# Nanobody changes at the interface with a Treponema pedis PsbP-domain protein

The target is a PsbP C-terminal domain-containing protein from Treponema pedis; the sequence used may be one domain of it. The binder is a 122-residue nanobody.

Target sequence: MKKMFIAVLFCTLFFAAASAQNSCTDKSGNFTFIMPDGWTAVNVSGAQYKLAAGLTIENFTQNISAVREKYSGTLEEYVEEAKKNILNSEILKEEEFGNDYNAEAKKIVFETVYENLLLKQYLYIFKIDNVCFLFTCSCLADEPEEIEDVFDESMKTFHTLHKEM

Starting nanobody: QVQLQESGGGLVQAGGSLRLSCAASGNISSIVATGWYRQAPGKERELVAGIYSDGSTDYADSVKGRFTISRDNAKNTVYLQMNSLKPEDTAVYYCAVVRYIRSPPFPFLLYWGQGTQVTVSS

The site is mostly a surface of β-strands, bordered by loops and a helix. The nanobody's CDR3 lies across the strands and reaches the target's helical Asn85, while CDR2 and the framework meet the target loop from Thr40 to Ser45. Numbering is sequential along each chain, with no antibody scheme applied.

All structures and binding outcomes here come from models, and none has been measured. Each mutant is made from the current lead and compared with it, beginning with the starting nanobody.

## L109Y

Leu109 in CDR3 rests on the target's Phe60 and Tyr114. The predicted outcome of L109Y is a less stable complex, and the change is dropped.

Tyr109 keeps both partners and adds target Leu119, but the pose shifts. CDR3 gains hydrogen bonds elsewhere while framework Tyr37 leaves target Thr40 and Val42. The ring may fit only at the cost of reseating the nanobody.

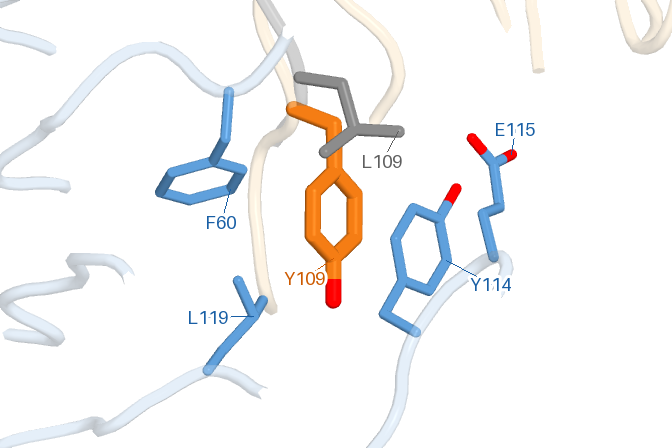
L109Y beside target Phe60, Tyr114, Glu115 and Leu119, with the old side chain gray, the new one orange and target residues blue. Dashes in these pictures mark polar contacts in a single prediction; only those that persist from model to model count as bonds in the text.

## L110V

Leu110 in CDR3 contacts target Val42, Ala53 and Thr61, and its backbone hydrogen-bonds to Thr61. When introduced into this binder, L110V greatly improves predicted binding, and the mutant becomes the current lead.

Val110 gives up Val42 but keeps the rest. Framework Tyr37 now hydrogen-bonds to the backbone of target Asn43, and framework Leu47 settles against that residue. A shorter, β-branched side chain probably suits the extended backbone here and lets the framework approach the target loop.

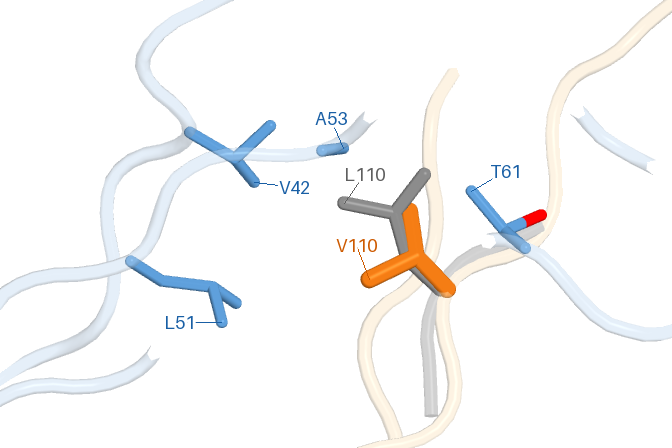
L110V with target Val42, Leu51, Ala53 and Thr61.

## D58N

In the current lead, Asp58 of CDR2 hydrogen-bonds to target Asn43. Introducing D58N produces a large loss in predicted binding, so Asp58 stays.

Asn58 only grazes Asn43, and the binder's Tyr37 loses target Thr40. Although similar in size to aspartate, asparagine replaces an accepting oxygen with a donor group, which may spoil the hydrogen bond at this reach.

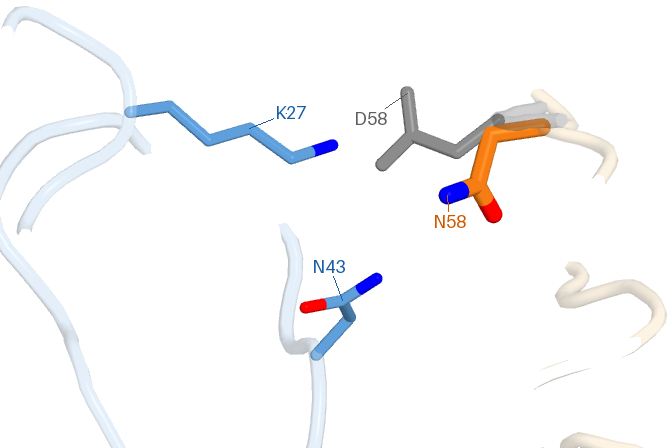
D58N with target Lys27 and Asn43.

## S103N, P105F and V110I

In CDR3, Ser103 has no steady partner, Pro105 lies against target Phe110 and Thr112, and Val110 sits on target Ala53 and Thr61. The modeled complex suggests that S103N, P105F and V110I together tighten binding, and this mutant becomes the current lead.

Asn103 also lacks a steady partner. Phe105 reaches into a largely hydrophobic patch of target Ala82, Asn85, Ile86, Phe110 and Leu123, with backbone hydrogen bonds to Ser65 and Thr136. Ile110 keeps valine's contacts and adds target Leu51. Nearby, the binder's Phe106 moves from target Asn85 to Leu119 and Gln121, Trp112 gains Ala53, and Phe108 loses Asn63 and Ser65. More nonpolar burial and the backbone NH freed by removing proline could both help, but no single change can be credited.

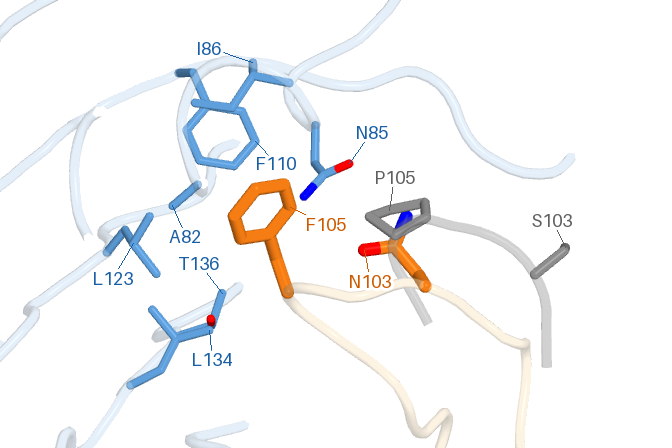
P105F and S103N, with the old binder laid onto the new pose, near target Ala82, Asn85, Ile86, Phe110, Leu123, Leu134 and Thr136.

## Y111S

Tyr111, near the end of CDR3, just brushes target Glu115. Y111S gives a computed affinity that is severely compromised, and it is not kept.

Ser111 has no steady contact with the target. So light a lost contact does not explain the size of the effect; the tyrosine may instead support the shape of CDR3.

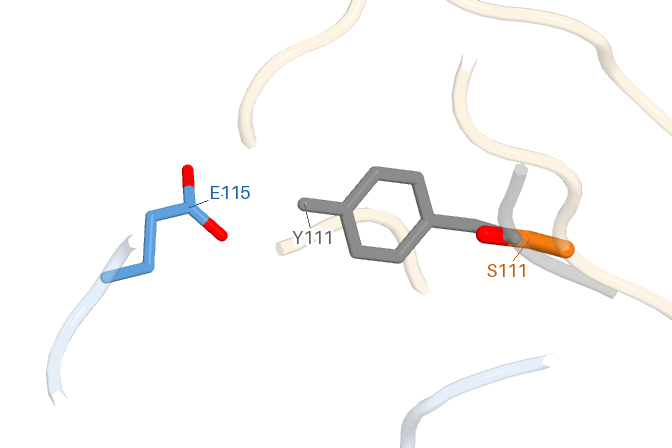
Y111S with target Glu115.

## P107E

Pro107 in CDR3 leans on target Tyr49. The P107E mutant is predicted to bind far less avidly than the current lead and is set aside.

Glu107 lies against target Tyr114 instead, and the pose shifts. The binder's Phe105 loses its backbone bond to Ser65, and Trp112 leaves Ala53. Proline probably holds the loop in a useful bend, whereas glutamate adds flexibility and a charge with no evident partner.

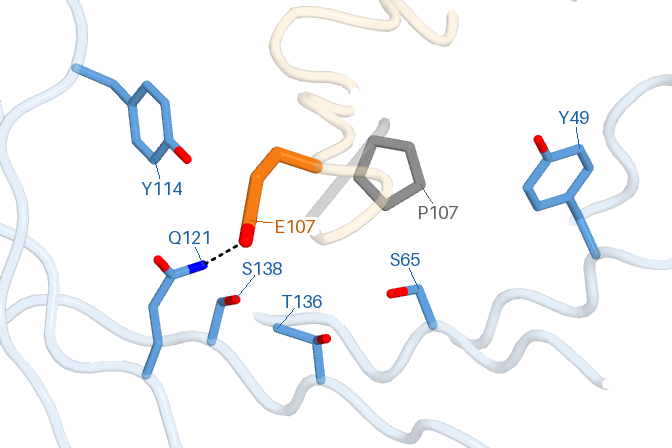
P107E with target Tyr49, Ser65, Tyr114, Gln121, Thr136 and Ser138.

## F105N

The binder's Phe105 occupies the patch around target Ala82, Ile86 and Phe110. The modeled outcome of F105N is a destabilized complex, so Phe105 remains.

Asn105 still touches Ile86 and Phe110, and it hydrogen-bonds to target Ser89 and the backbone of Leu87. Its own backbone now bonds to Gln121 in place of Ser65 and Thr136. The new polar contacts apparently do not repay the loss of nonpolar packing and the earlier backbone bonds.

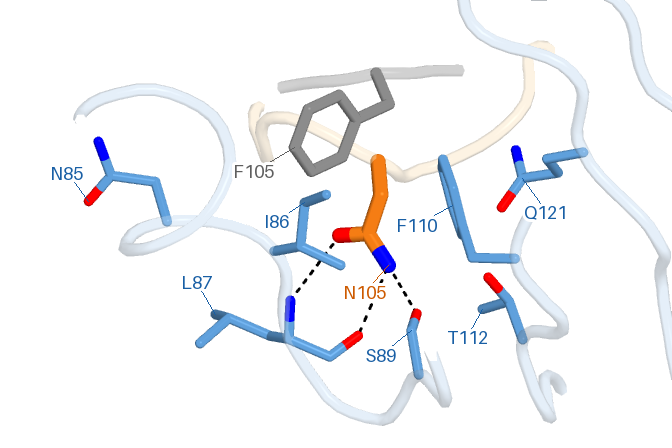
F105N with target Asn85, Ile86, Leu87, Ser89, Phe110, Thr112 and Gln121.

## Y100F, I101W and L109F

In CDR3, Tyr100 skims target Tyr49, Ile101 rests on Tyr114, and Leu109 contacts Phe60 and Tyr114. When introduced together, Y100F, I101W and L109F badly impair predicted binding, and none is carried forward.

Phe100 sits more firmly on Tyr49 and Phe109 keeps leucine's partners, but Trp101 leaves Tyr114 and only grazes Glu115. The binder's Pro104 loses target Asn85, and Phe105 trades Ser65 and Phe110 for Gln121 and Leu134. Added bulk near Tyr114 may displace the loop, though this mutant cannot separate the changes.

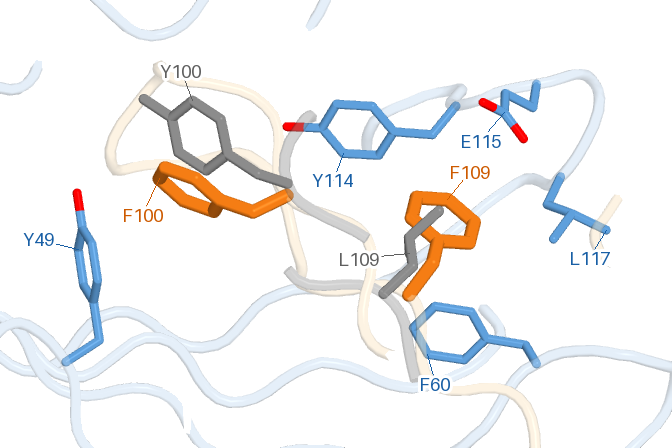
L109F and Y100F with target Tyr49, Phe60, Tyr114, Glu115 and Leu117.

## I101Y

Ile101 in CDR3 presses against target Tyr114. Introduced into the current lead, I101Y produces a large loss in computed binding and is dropped.

Tyr101 still contacts Tyr114, but the binder's Pro104 again leaves Asn85, and Phe105 loses Ser65 and Phe110 while gaining Leu134. Together with the mutant containing Trp101, this suggests that a large ring here disturbs the seating of the loop's tip.

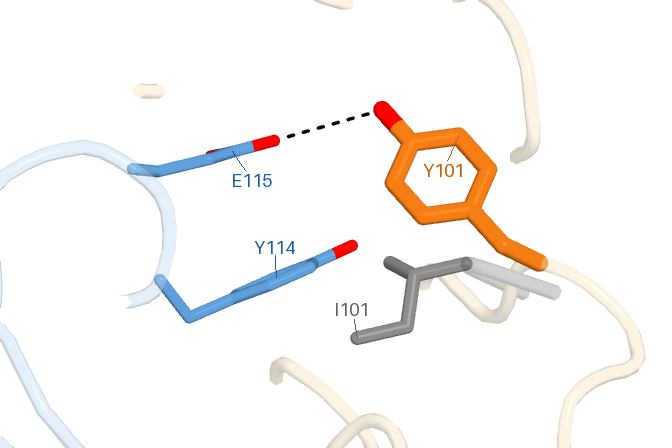
I101Y with target Tyr114 and Glu115.

## F108I

Phe108 in CDR3 covers target Val44, Tyr49 and Leu51. The modeled complex suggests that F108I loosens binding, so the phenylalanine stays.

Ile108 retains Tyr49 and Leu51 and gains a backbone hydrogen bond to target Asn63, but no longer reaches Val44. The binder's Pro107 moves onto Tyr114 and Leu119, while Pro104 and Phe105 lose some of their contacts. The broad ring seems better able to span the gap between the target's loop and strand.

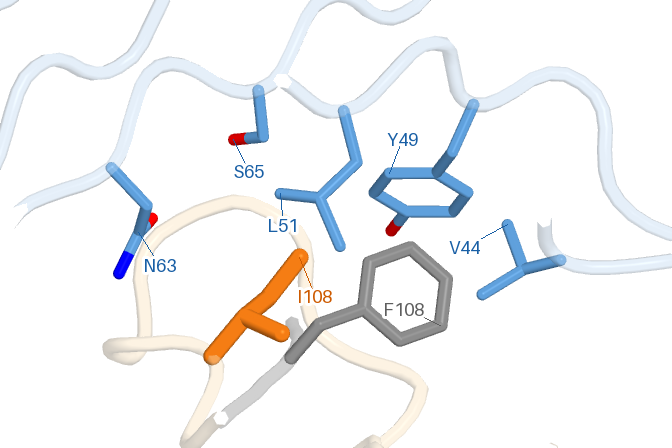
F108I with target Val44, Tyr49, Leu51, Asn63 and Ser65.

## D58Q

Asp58 in CDR2 now forms a salt bridge with target Lys27 as well as its hydrogen bond to Asn43. D58Q gives a predicted affinity that is roughly conserved, and the current lead keeps aspartate.

Gln58 loses the salt bridge but holds the hydrogen bond. Glutamine's extra length may let it reach Asn43 where asparagine does not. The comparison suggests that this bond matters more than the negative charge.

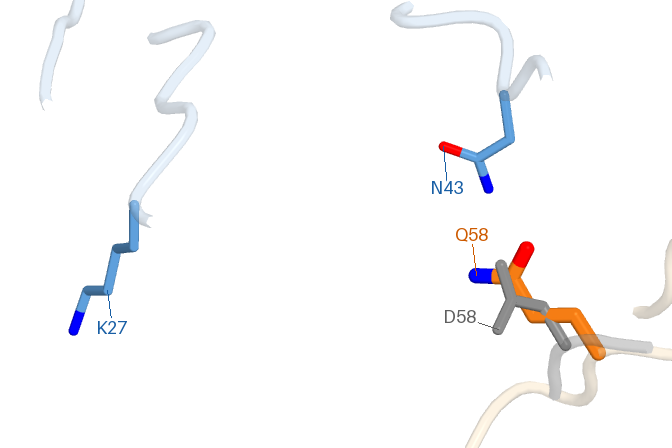
D58Q with target Lys27 and Asn43.

## Y111V

The binder's Tyr111 makes only glancing contact with target Glu115. The Y111V mutant is expected to bind less avidly than the current lead and is not kept.

Val111 has no steady partner. Elsewhere, framework Tyr37 loses its bond to the backbone of target Asn43, and Trp112 loses Ala53. These losses would fit an indirect, supporting role for tyrosine that a small hydrophobic residue cannot fill.

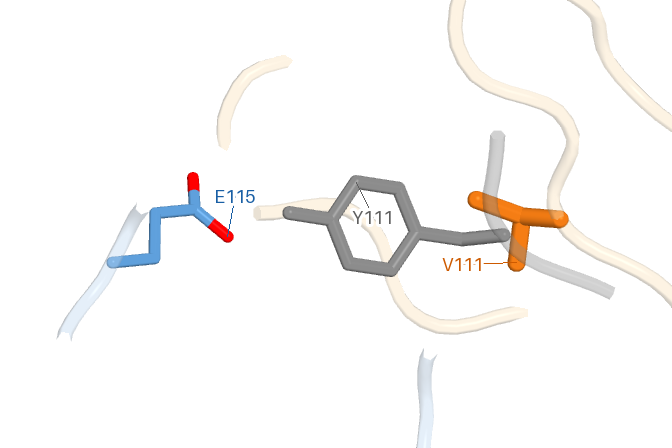
Y111V with target Glu115.

## L109F

Leu109, which contacts target Phe60 and Tyr114, is here changed to phenylalanine alone. The computed outcome of L109F is a less stable complex, so leucine remains.

Phe109 touches only Phe60. Target Tyr114 also loses the binder's Ile101 and hydrogen-bonds to Asn103 instead, while Phe105 loses its bond to Ser65. With both tyrosine and phenylalanine unfavorable, the likely problem at position 109 is the size or shape of the ring.

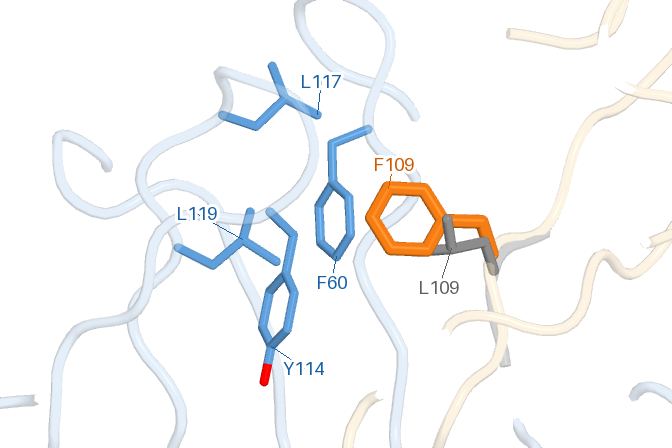
L109F with target Phe60, Tyr114, Leu117 and Leu119.

## F106V, L109V and Y111G

In CDR3, Phe106 rests on target Leu119 and Gln121, Leu109 contacts Phe60 and Tyr114, and Tyr111 brushes Glu115. When introduced together, F106V, L109V and Y111G severely impair predicted binding, and all are dropped.

The model cannot place this mutant reliably, so its contacts are unknown. Shrinking all these side chains plausibly removes both packing and loop support, but their separate effects cannot be judged.

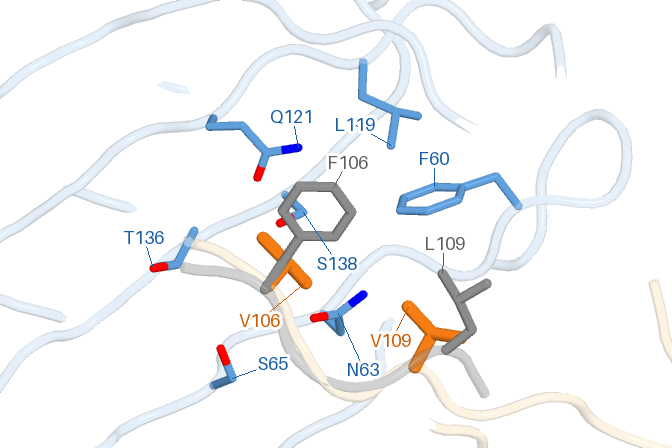
F106V and L109V, with the mutant laid onto the earlier design's pose, near target Phe60, Asn63, Ser65, Leu119, Gln121, Thr136 and Ser138.

## F105V

The binder's Phe105 contacts target Ala82, Asn85, Ile86, Phe110 and Leu123, with backbone bonds to Ser65 and Thr136. Introduced into the current lead, F105V produces a gain in predicted binding and is carried forward.

Val105 keeps Ala82, Asn85, Ile86 and the Thr136 bond, and adds target Leu134. It gives up Phe110, Leu123 and the bond to Ser65, which the binder's Pro107 now lies against. Given the asparagine result, this patch seems to favor a nonpolar residue, and a compact one may fit with less strain than a ring.

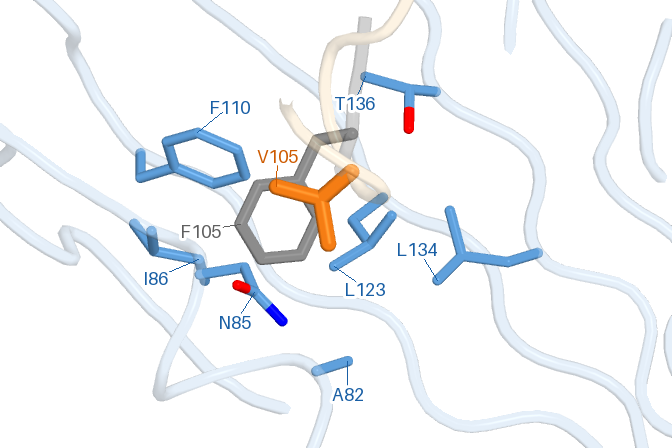
F105V with target Ala82, Asn85, Ile86, Phe110, Leu123, Leu134 and Thr136.

## I110W

The binder's Ile110 sits on target Leu51, Ala53, Thr61 and Asn63, with its backbone bonded to Thr61. The modeled complex suggests that I110W greatly loosens binding, so isoleucine stays.

Trp110 reaches target Val42 but loses Asn63 and the backbone bond. Despite some new contacts elsewhere, the binder's Tyr37, Arg45 and Tyr52 lose their holds on target Asn43, Thr40 and Val44, respectively. Like the original leucine, tryptophan touches Val42 while the Tyr37 bond is absent, suggesting that bulk in this direction holds the framework away.

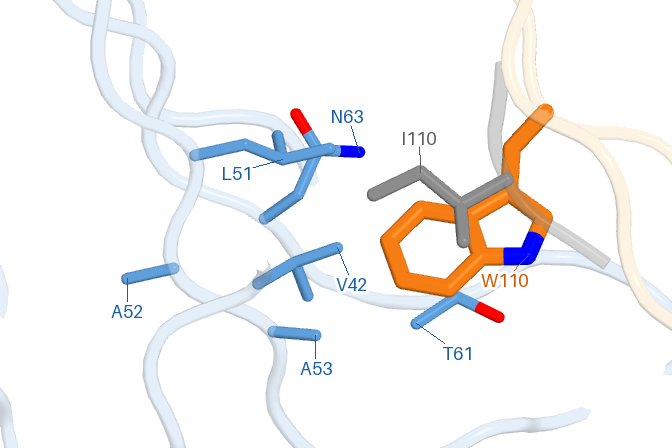
I110W with target Val42, Leu51, Ala52, Ala53, Thr61 and Asn63.

## Y111Q

In the current lead, Tyr111 lightly touches target Thr61 and Glu115. Y111Q gives a predicted affinity that is compromised, and the change is dropped.

Gln111 finds no steady partner, and the neighboring Ile110 loses target Asn63. Serine, valine and glutamine all fall short of tyrosine, which may mean that its ring braces CDR3. The target contacts alone do not establish this.

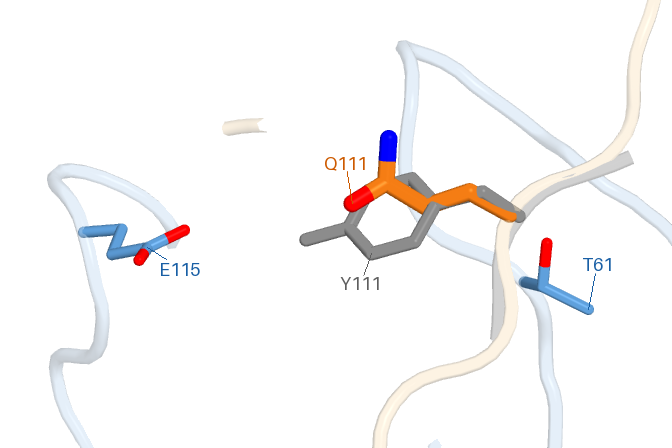
Y111Q with target Thr61 and Glu115.

## The resulting design

The best design overall is the lead produced by F105V. It differs from the start by S103N, P105V and L110I, and is predicted to bind far better, with a confidently modeled interface.

Final nanobody: QVQLQESGGGLVQAGGSLRLSCAASGNISSIVATGWYRQAPGKERELVAGIYSDGSTDYADSVKGRFTISRDNAKNTVYLQMNSLKPEDTAVYYCAVVRYIRNPVFPFLIYWGQGTQVTVSS

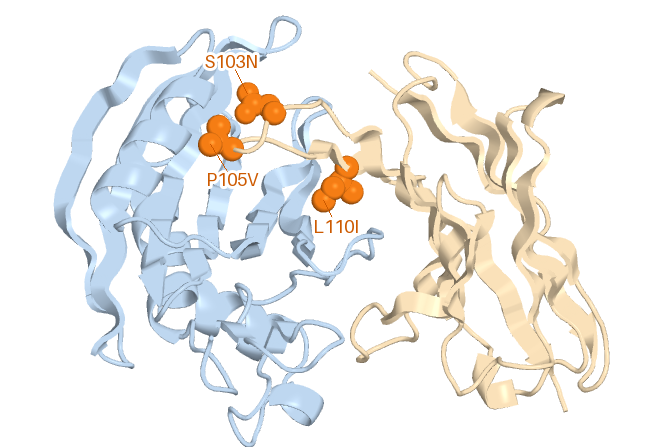
The whole final complex, with the target pale blue, the binder pale orange and side chains that differ from the start as orange spheres.

## What the target wants from a binder

The predictions favor a largely hydrophobic CDR3 whose side chains are closely matched to the space available. Position 110 does best with valine or isoleucine, over target Ala53 and Thr61 and with its backbone bonded to Thr61. Position 105 favors a compact nonpolar residue, valine, against target Ala82, Ile86 and Leu134. Phe108 is preferred across target Val44, Tyr49 and Leu51, and the aliphatic Ile101 and Leu109 around target Tyr114.

The models also favor keeping Pro107 and Tyr111, probably for loop shape, and an aspartate or glutamine at position 58 to hydrogen-bond with target Asn43. The binder's Tyr37, Arg45, Tyr52, Val98, Phe106 and the Arg99 salt bridge to target Glu115 also belong to the interface, though none is tested alone. Asn103 has no demonstrated benefit of its own.

The predictions argue against aromatic rings at binder positions 101, 109 and 110, asparagine at 58 or 105, glutamate at 107, and smaller residues at 108 or 111. A new contact is a poor guide by itself, since several mutants gain one while losing their seating elsewhere.